Variants of a minibinder against a trafficking protein particle complex subunit

The target was a trafficking protein particle complex subunit from flowering plants (Mesangiospermae), or possibly one domain of it. Its site combined a helix face with a neighbouring strand and loops.

Target sequence: MIVSVAVVGRQNNPLYIQSFTEADDALKLHHIVHCSLDVIDERVNNPKKSGTTLNEAFLGLLYPTLNYKVYGYLTNTKVKFIMVTTDLDVRDTDVRSFFRKFHAAYVDAVSNPFHVPGKKITSRTFAESVSNIVRSYTFN

Starting binder, 84 residues: GEAARQRRQVRILRRGARRYGRWIERRRARGVSELIETNLRLTRRLLRLIERASGRHRRVLIDLALELLMLLMMIVREAEAADN

Co-folded model of the target and the binder:
């Protein structure tokens, strides 16, 4: 189950954060995102140490905990997408598929002429698209 | 009370960070997985934030750091078992 997603700008400024679980963990999610940005920055600034090439947008698993895994994606414009899932057995191919759909929704939102580049995404259409994508990857 | 519980948990976190820092050092020549190194780095970062935090913010940070340390312990045990 995807429990949260985030879009973070080039300057590591939050552009969008959505939780799909109870809001009582909002502060925890904030710190999860900050930990995620630390991992992304390390991979970008020290690629030989990580062993990861940066010729692909999908960053893979950033880090796990006992209860969830955190995945990352870096666009060519240095915008970061973060996805948090409680599905500890999720396959990388499924996460790649999620991020491709998420990236498309992001592009649609920022291509809107009323969107201010580099600012928070306030589009209700984006929020609805994200919710629909997340539901397609969380079945009960 | 809660203050005493937090002090115990921070001691566990500090002790864990030192223990697994030494564990990584001893195994560096063989290679240490990125998951282990990342988890320890994040645990240490959260410890620095805990030192300046109070109230609910501190409680949340401690809980997150403990989740990271507990997973780190399990991964290290699995890695040690595979060394046979």
């Amino acid at each position: 189950m995807i429990v949260s997603v985030a879009v973070v700008g080039r300057q590591n400024n939050p552009l969008y954060i959505q939780s799909f679980t109870e809001a009582d963990d909002a502060l925890k999610l904030h710190h999860i995102v900050h930990c995620s940005l630390d991992v992304i920055d390390e991979r970008v600034n020290n690629p030989k140490k990580s062993g990861t090439t940066l010729n692909e947008a999908f960053l893979g698993l950033l880090y796990p905990t006992l209860n969830y895994k955190v995945y990352g994606y870096l666009t060519n414009t240095k915008v970061k997408f973060i996805m948090v899932t409680t599905d500890l057995d999720v396959r990388d191919t499924d996460v790649r598929s999620f991020f491709r759909k998420f990236h498309a929704a992001y592009v649609d939102a920022v291509s809107n002429p009323f969107h201010v580049p580099g600012k928070k995404i306030t589009s209700r259409t984006f929020a609805e698209s994200v919710s629909n994508i997340v539901r397609s990857y969380t079945f009960n | 009370g809660e203050a005493a519980r937090q002090r115990r948990q921070v001691r566990i976190l500090r002790r864990g960070a030192r223990r697994y820092g030494r564990w990584i050092e001893r195994r560096r020549a063989r290679g240490v997985s990125e998951l282990i190194e990342t988890n320890l780095r994040l645990t240490r970062r959260l410890l620095r934030l805990i030192e300046r935090a109070s109230g609910r913010h501190r409680r949340v940070l401690i809980d997150l750091a403990l989740e990271l340390l507990m997973l780190l312990m399990m991964i290290v045990r699995e890695a040690e078992a595979a060394d046979n």

All structures and outcomes were computed rather than measured, with each effect judged by comparing how predicted interfaces scored. The binder met the site with its second and third helices. Each round changed the reference, meaning the best design up to that point.

Round 1 made R45K in helix 2, where the arginine lay against target D38. Predicted binding was essentially unchanged. The lysine instead touched and hydrogen-bonded to target H34, apparently an even trade.

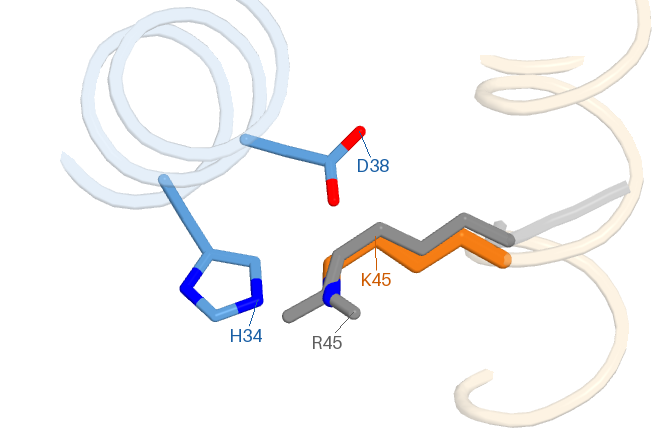
R45K beside target H34 and D38, with the old side chain gray, the new one orange and target residues blue. The close-ups each come from a single predicted structure, whose polar contacts are dashed; the text goes by what most predictions agree on, which may be fewer bonds.

Round 2 tried M74Y in helix 3, at a methionine resting on target L66. The variant scored level with the reference. Tyrosine covered the same leucine, so its ring seemed to add little.

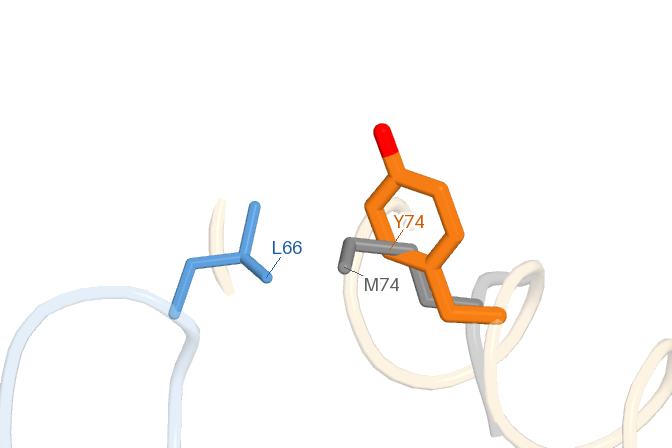
M74Y beside target L66.

Round 3 introduced L68I in helix 3, where leucine touched target Y63 and T65. This was predicted to strengthen binding and became the reference. Isoleucine kept only the T65 contact, but hydrogen bonds appeared from binder N39 to the target P64 backbone and from binder E67 to target N67. The differently branched side chain may have let the helices settle against this stretch, despite some lost packing elsewhere.

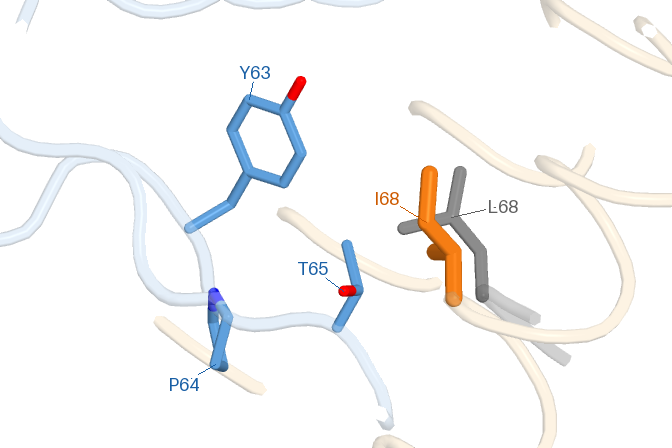
L68I with target Y63, P64 and T65.

Round 4 combined E34W+L42W+E67Y+L71T. In helix 2, E34 had paired with target R43, and L42 had touched target C35, V39 and Y63. In helix 3, E67 had bonded to target K28 and N67, and L71 had covered target P64 through L66. The variant was expected to be a far weaker binder and could not be placed reliably. Removing salt bridges while crowding in a tryptophan was a plausible cause, though no change was isolated.

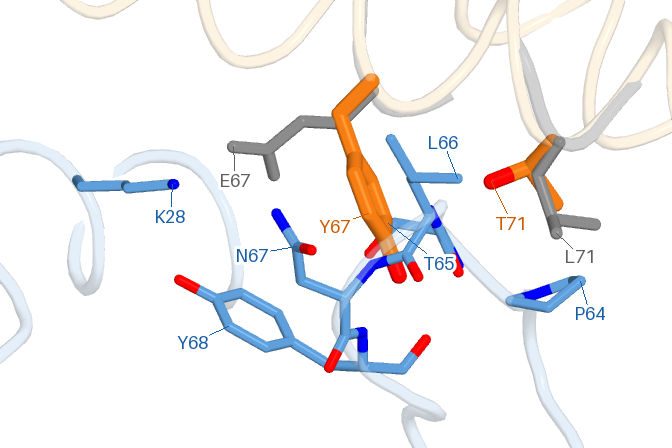
E67Y and L71T laid onto the reference pose, near target K28 and P64 through Y68.

Round 5 made R56N in helix 3, at an arginine that only grazed target L27. It was predicted to impair binding. Asparagine held no steady contact, the binder shifted, and binder R41 lost its salt bridge to target D38. The effect was probably indirect.

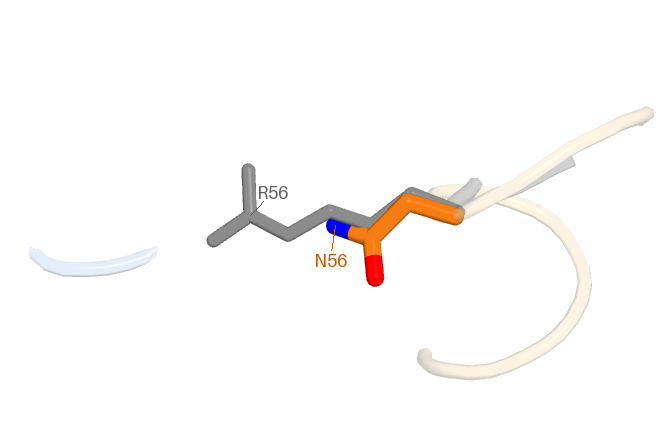
R56N, with the old binder laid onto the new pose.

Round 6 tested L42F, replacing the leucine that sat among target C35, V39 and Y63. The result was inferior by the score. Phenylalanine lost target V39, and although new packing formed nearby, binder N39 lost its hydrogen bond and binder R41 its salt bridge. The ring was probably too bulky to fit without displacing helix 2.

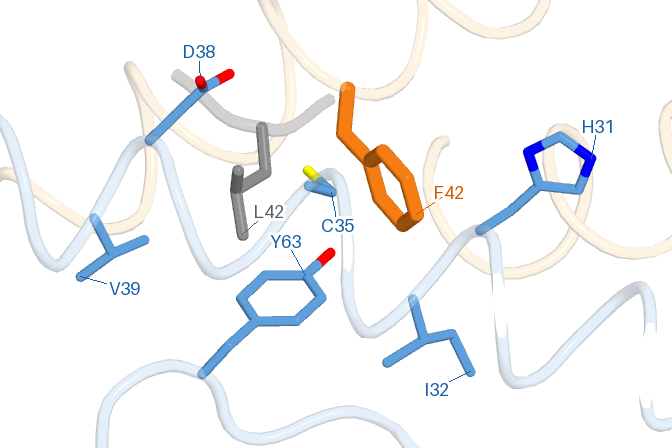
L42F among target residues including C35, V39 and Y63.

Round 7 applied R41E+L42F+R56K+L71R. Binder R41 had paired with target D38 and touched target E42, while L42 met the patch around target V39, R56 grazed target L27, and L71 covered target P64 through L66. Binding was predicted to weaken greatly, and no dependable pose emerged. A glutamate facing acidic residues and a charge on a largely nonpolar surface may both have added to the cost of phenylalanine.

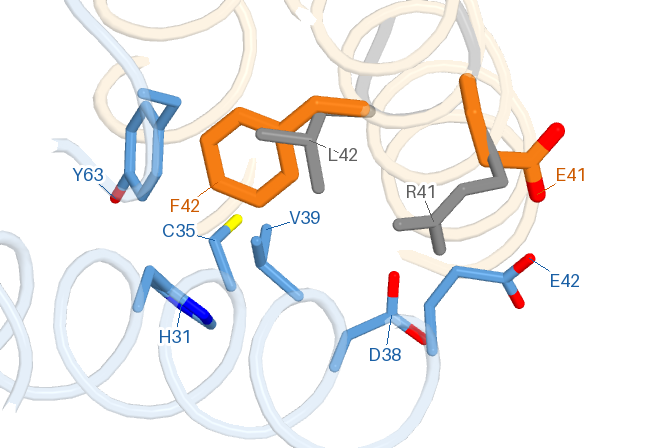
L42F and R41E laid onto the reference pose, near target C35, D38, V39, E42 and Y63.

Round 8 put L61P into helix 3, where leucine leaned on target H31. The variant was far inferior by the score, and its placement was uncertain. Proline cannot donate a backbone hydrogen bond and likely disrupted the helix.

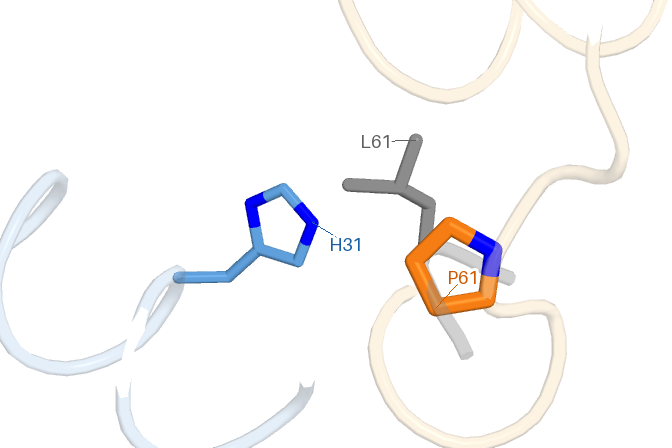
L61P laid onto the reference pose, beside target H31.

Round 9 returned to the arginine skimming target L27, with R56A. This was predicted to impair binding severely, leaving no trustworthy pose. So slight a contact did not explain the loss.

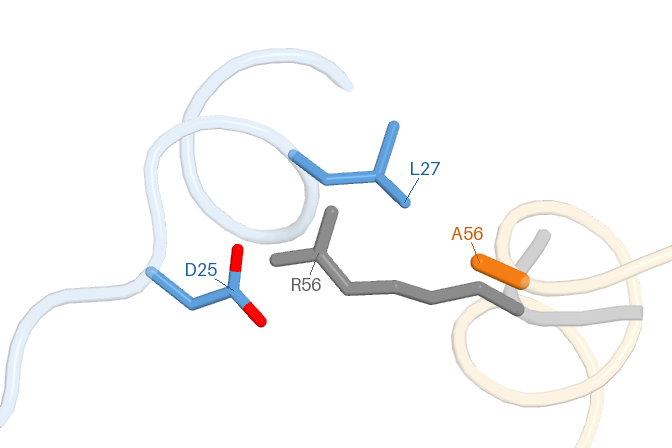
R56A near target D25 and L27.

Round 10 reversed the charge of that same arginine with R56E. The score hardly moved, and the reference stayed. Glutamate also brushed target L27. Set beside asparagine and alanine, this suggested that a longer, charged side chain of either sign suited the position.

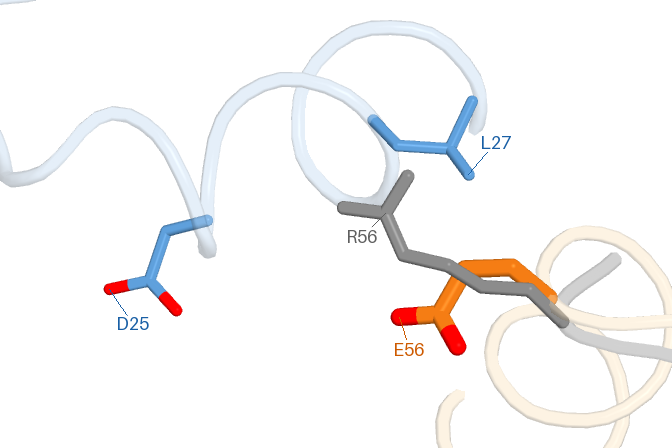
R56E near target D25 and L27.

Round 11 made E34R, at the glutamate that formed a salt bridge with target R43. The variant was expected to be a stronger binder and became the reference. Arginine lay against target R43 and S50 and hydrogen-bonded to target T52. Its reach to these additional partners apparently outweighed having like charges close together.

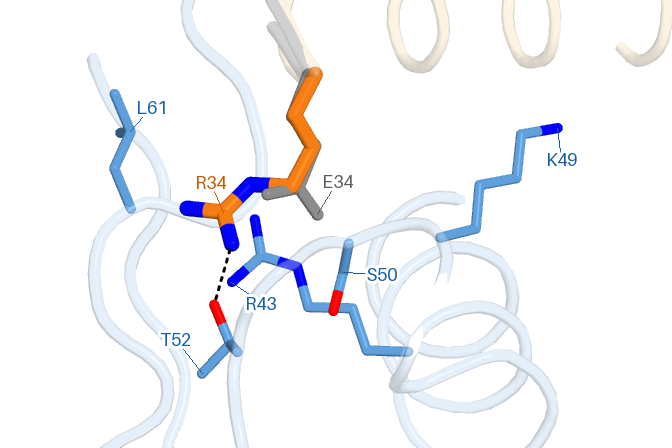
E34R with target R43, K49, S50, T52 and L61.

Round 12 tried V60S in helix 3, where valine nestled against target L27 and K28. The change was predicted to weaken binding. Serine only skimmed those residues and target D25 and H31, probably offering too little nonpolar surface to pack well.

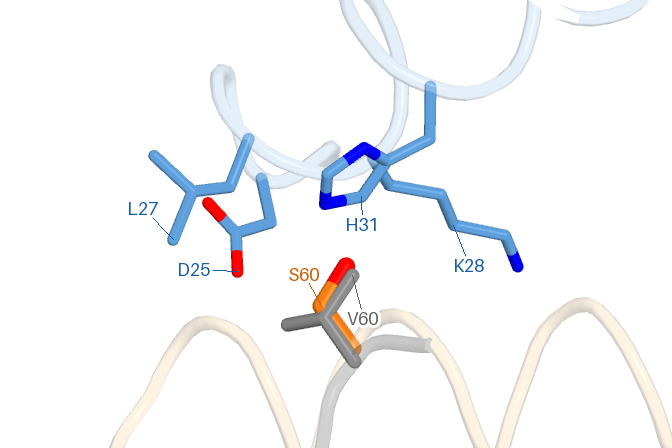
V60S with target D25, L27, K28 and H31.

Round 13 made L71A, shortening the leucine that spanned target P64, T65 and L66. It was superior by the score and was carried forward. Alanine still touched target P64 and T65, while binder E67 now reached target L66. A small side chain may have let helix 3 fit more closely against the loop.

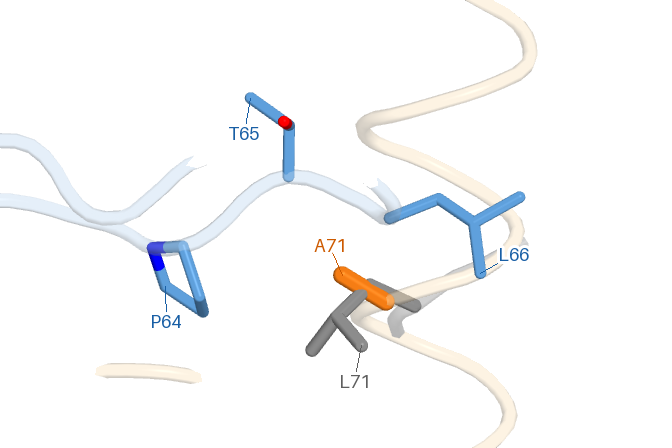
L71A against target P64, T65 and L66.

Round 14 combined R34N+N39L+R56N+L61Y. Binder R34 had touched target R43, K49 and S50, N39 had bonded to the target P64 backbone, R56 had grazed target L27, and L61 had met target H31. A much weaker binder was predicted. N34 kept only target S50, L39 lay on target Y63 and P64 without the hydrogen bond, and N56 and Y61 retained their predecessors' partners. Lost reach and polar bonding may have compounded R56N, already unfavorable alone.

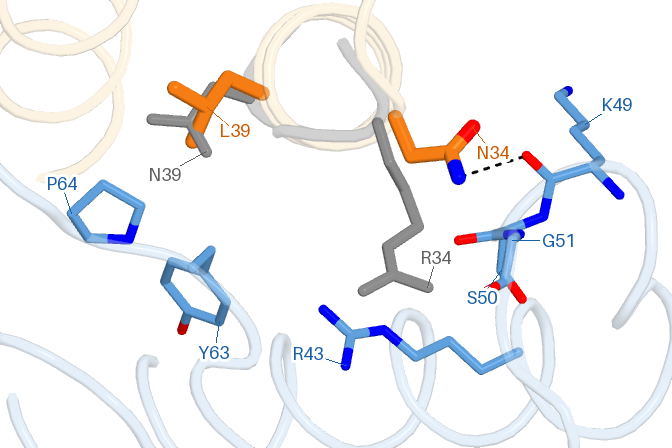
R34N and N39L with target R43, K49 through G51, Y63 and P64.

Round 15 applied R34E+R56E+H57E+A65G. The two arginines had the contacts just described. In helix 3, H57 had touched target L27 and hydrogen-bonded to target H31, and A65 had no steady partner. Predicted binding stayed about the same, so the reference stood. E34 regained the salt bridge to target R43, E57 kept the bond to target H31, E56 grazed target L27, and G65 remained unpartnered. Gains and losses may have cancelled.

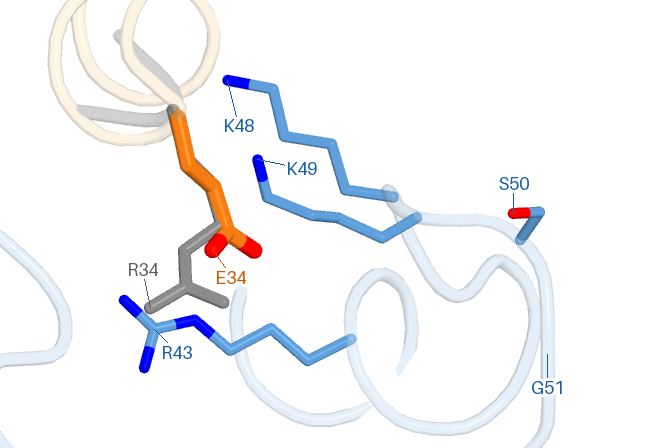
R34E with target R43 and K48 through G51.

Round 16 combined Y20E+S54R+H57E+I75M. Binder Y20 in helix 1 and S54 in a loop had no steady target contact, H57 met target L27 and H31, and I75 in helix 3 touched target P64. The set was predicted to improve binding and was kept. E57 and M75 held the same partners, and E20 and R54 found none. Binder I68 gained target Y63, while binder E67 lost its bond to target N67. These contacts did not clearly explain the gain, and no single change could be credited.

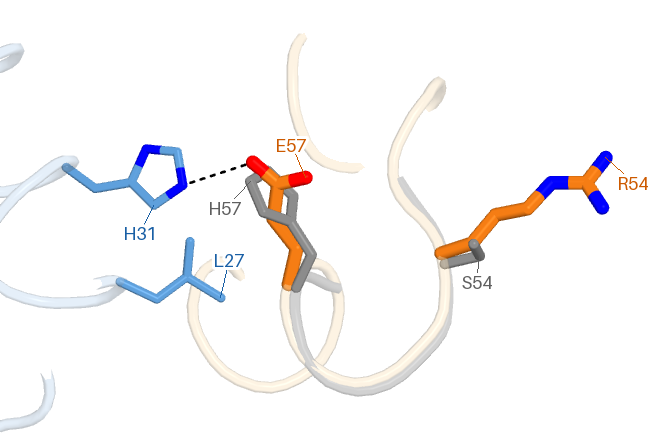
H57E and S54R with target L27 and H31.

The best design overall came from round 16 and carried Y20E+E34R+S54R+H57E+L68I+L71A+I75M. Its interface was modelled with confidence, and it was expected to be a far stronger binder than the start.

Final sequence: GEAARQRRQVRILRRGARREGRWIERRRARGVSRLIETNLRLTRRLLRLIERARGRERRVLIDLALEILMALMMMVREAEAADN

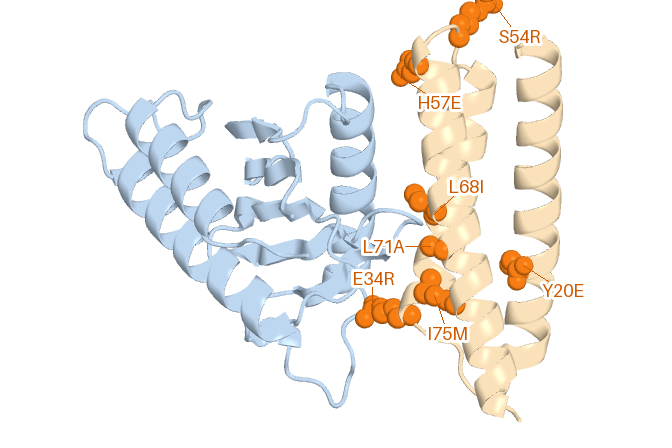
The final complex, with the target pale blue, the binder pale orange and side chains that differ from the start as orange spheres.

Against this target, the predictions favored a nonpolar core on two intact helices. Binder L42 fitted among target C35, V39 and Y63, while binder V60, L61 and L64 covered target L27, K28, H31 and I32. Along target Y63 to T65, isoleucine at binder position 68 and alanine at 71 were each preferred to leucine.

Polar contacts ringed that core in the final model. Binder R41, R56 and E67 formed salt bridges with target D38, D25 and K28 respectively, and binder N39 and E57 hydrogen-bonded to the target P64 backbone and target H31. Binder position 34 favored arginine, which ended up paired with target E42 and bonded to the target N46 backbone. The predictions disfavored phenylalanine at binder position 42, serine at 60, proline at 61, and short uncharged residues at 56, as well as combinations that gave up the polar side chain at 39, 41 or 67 while also altering the core.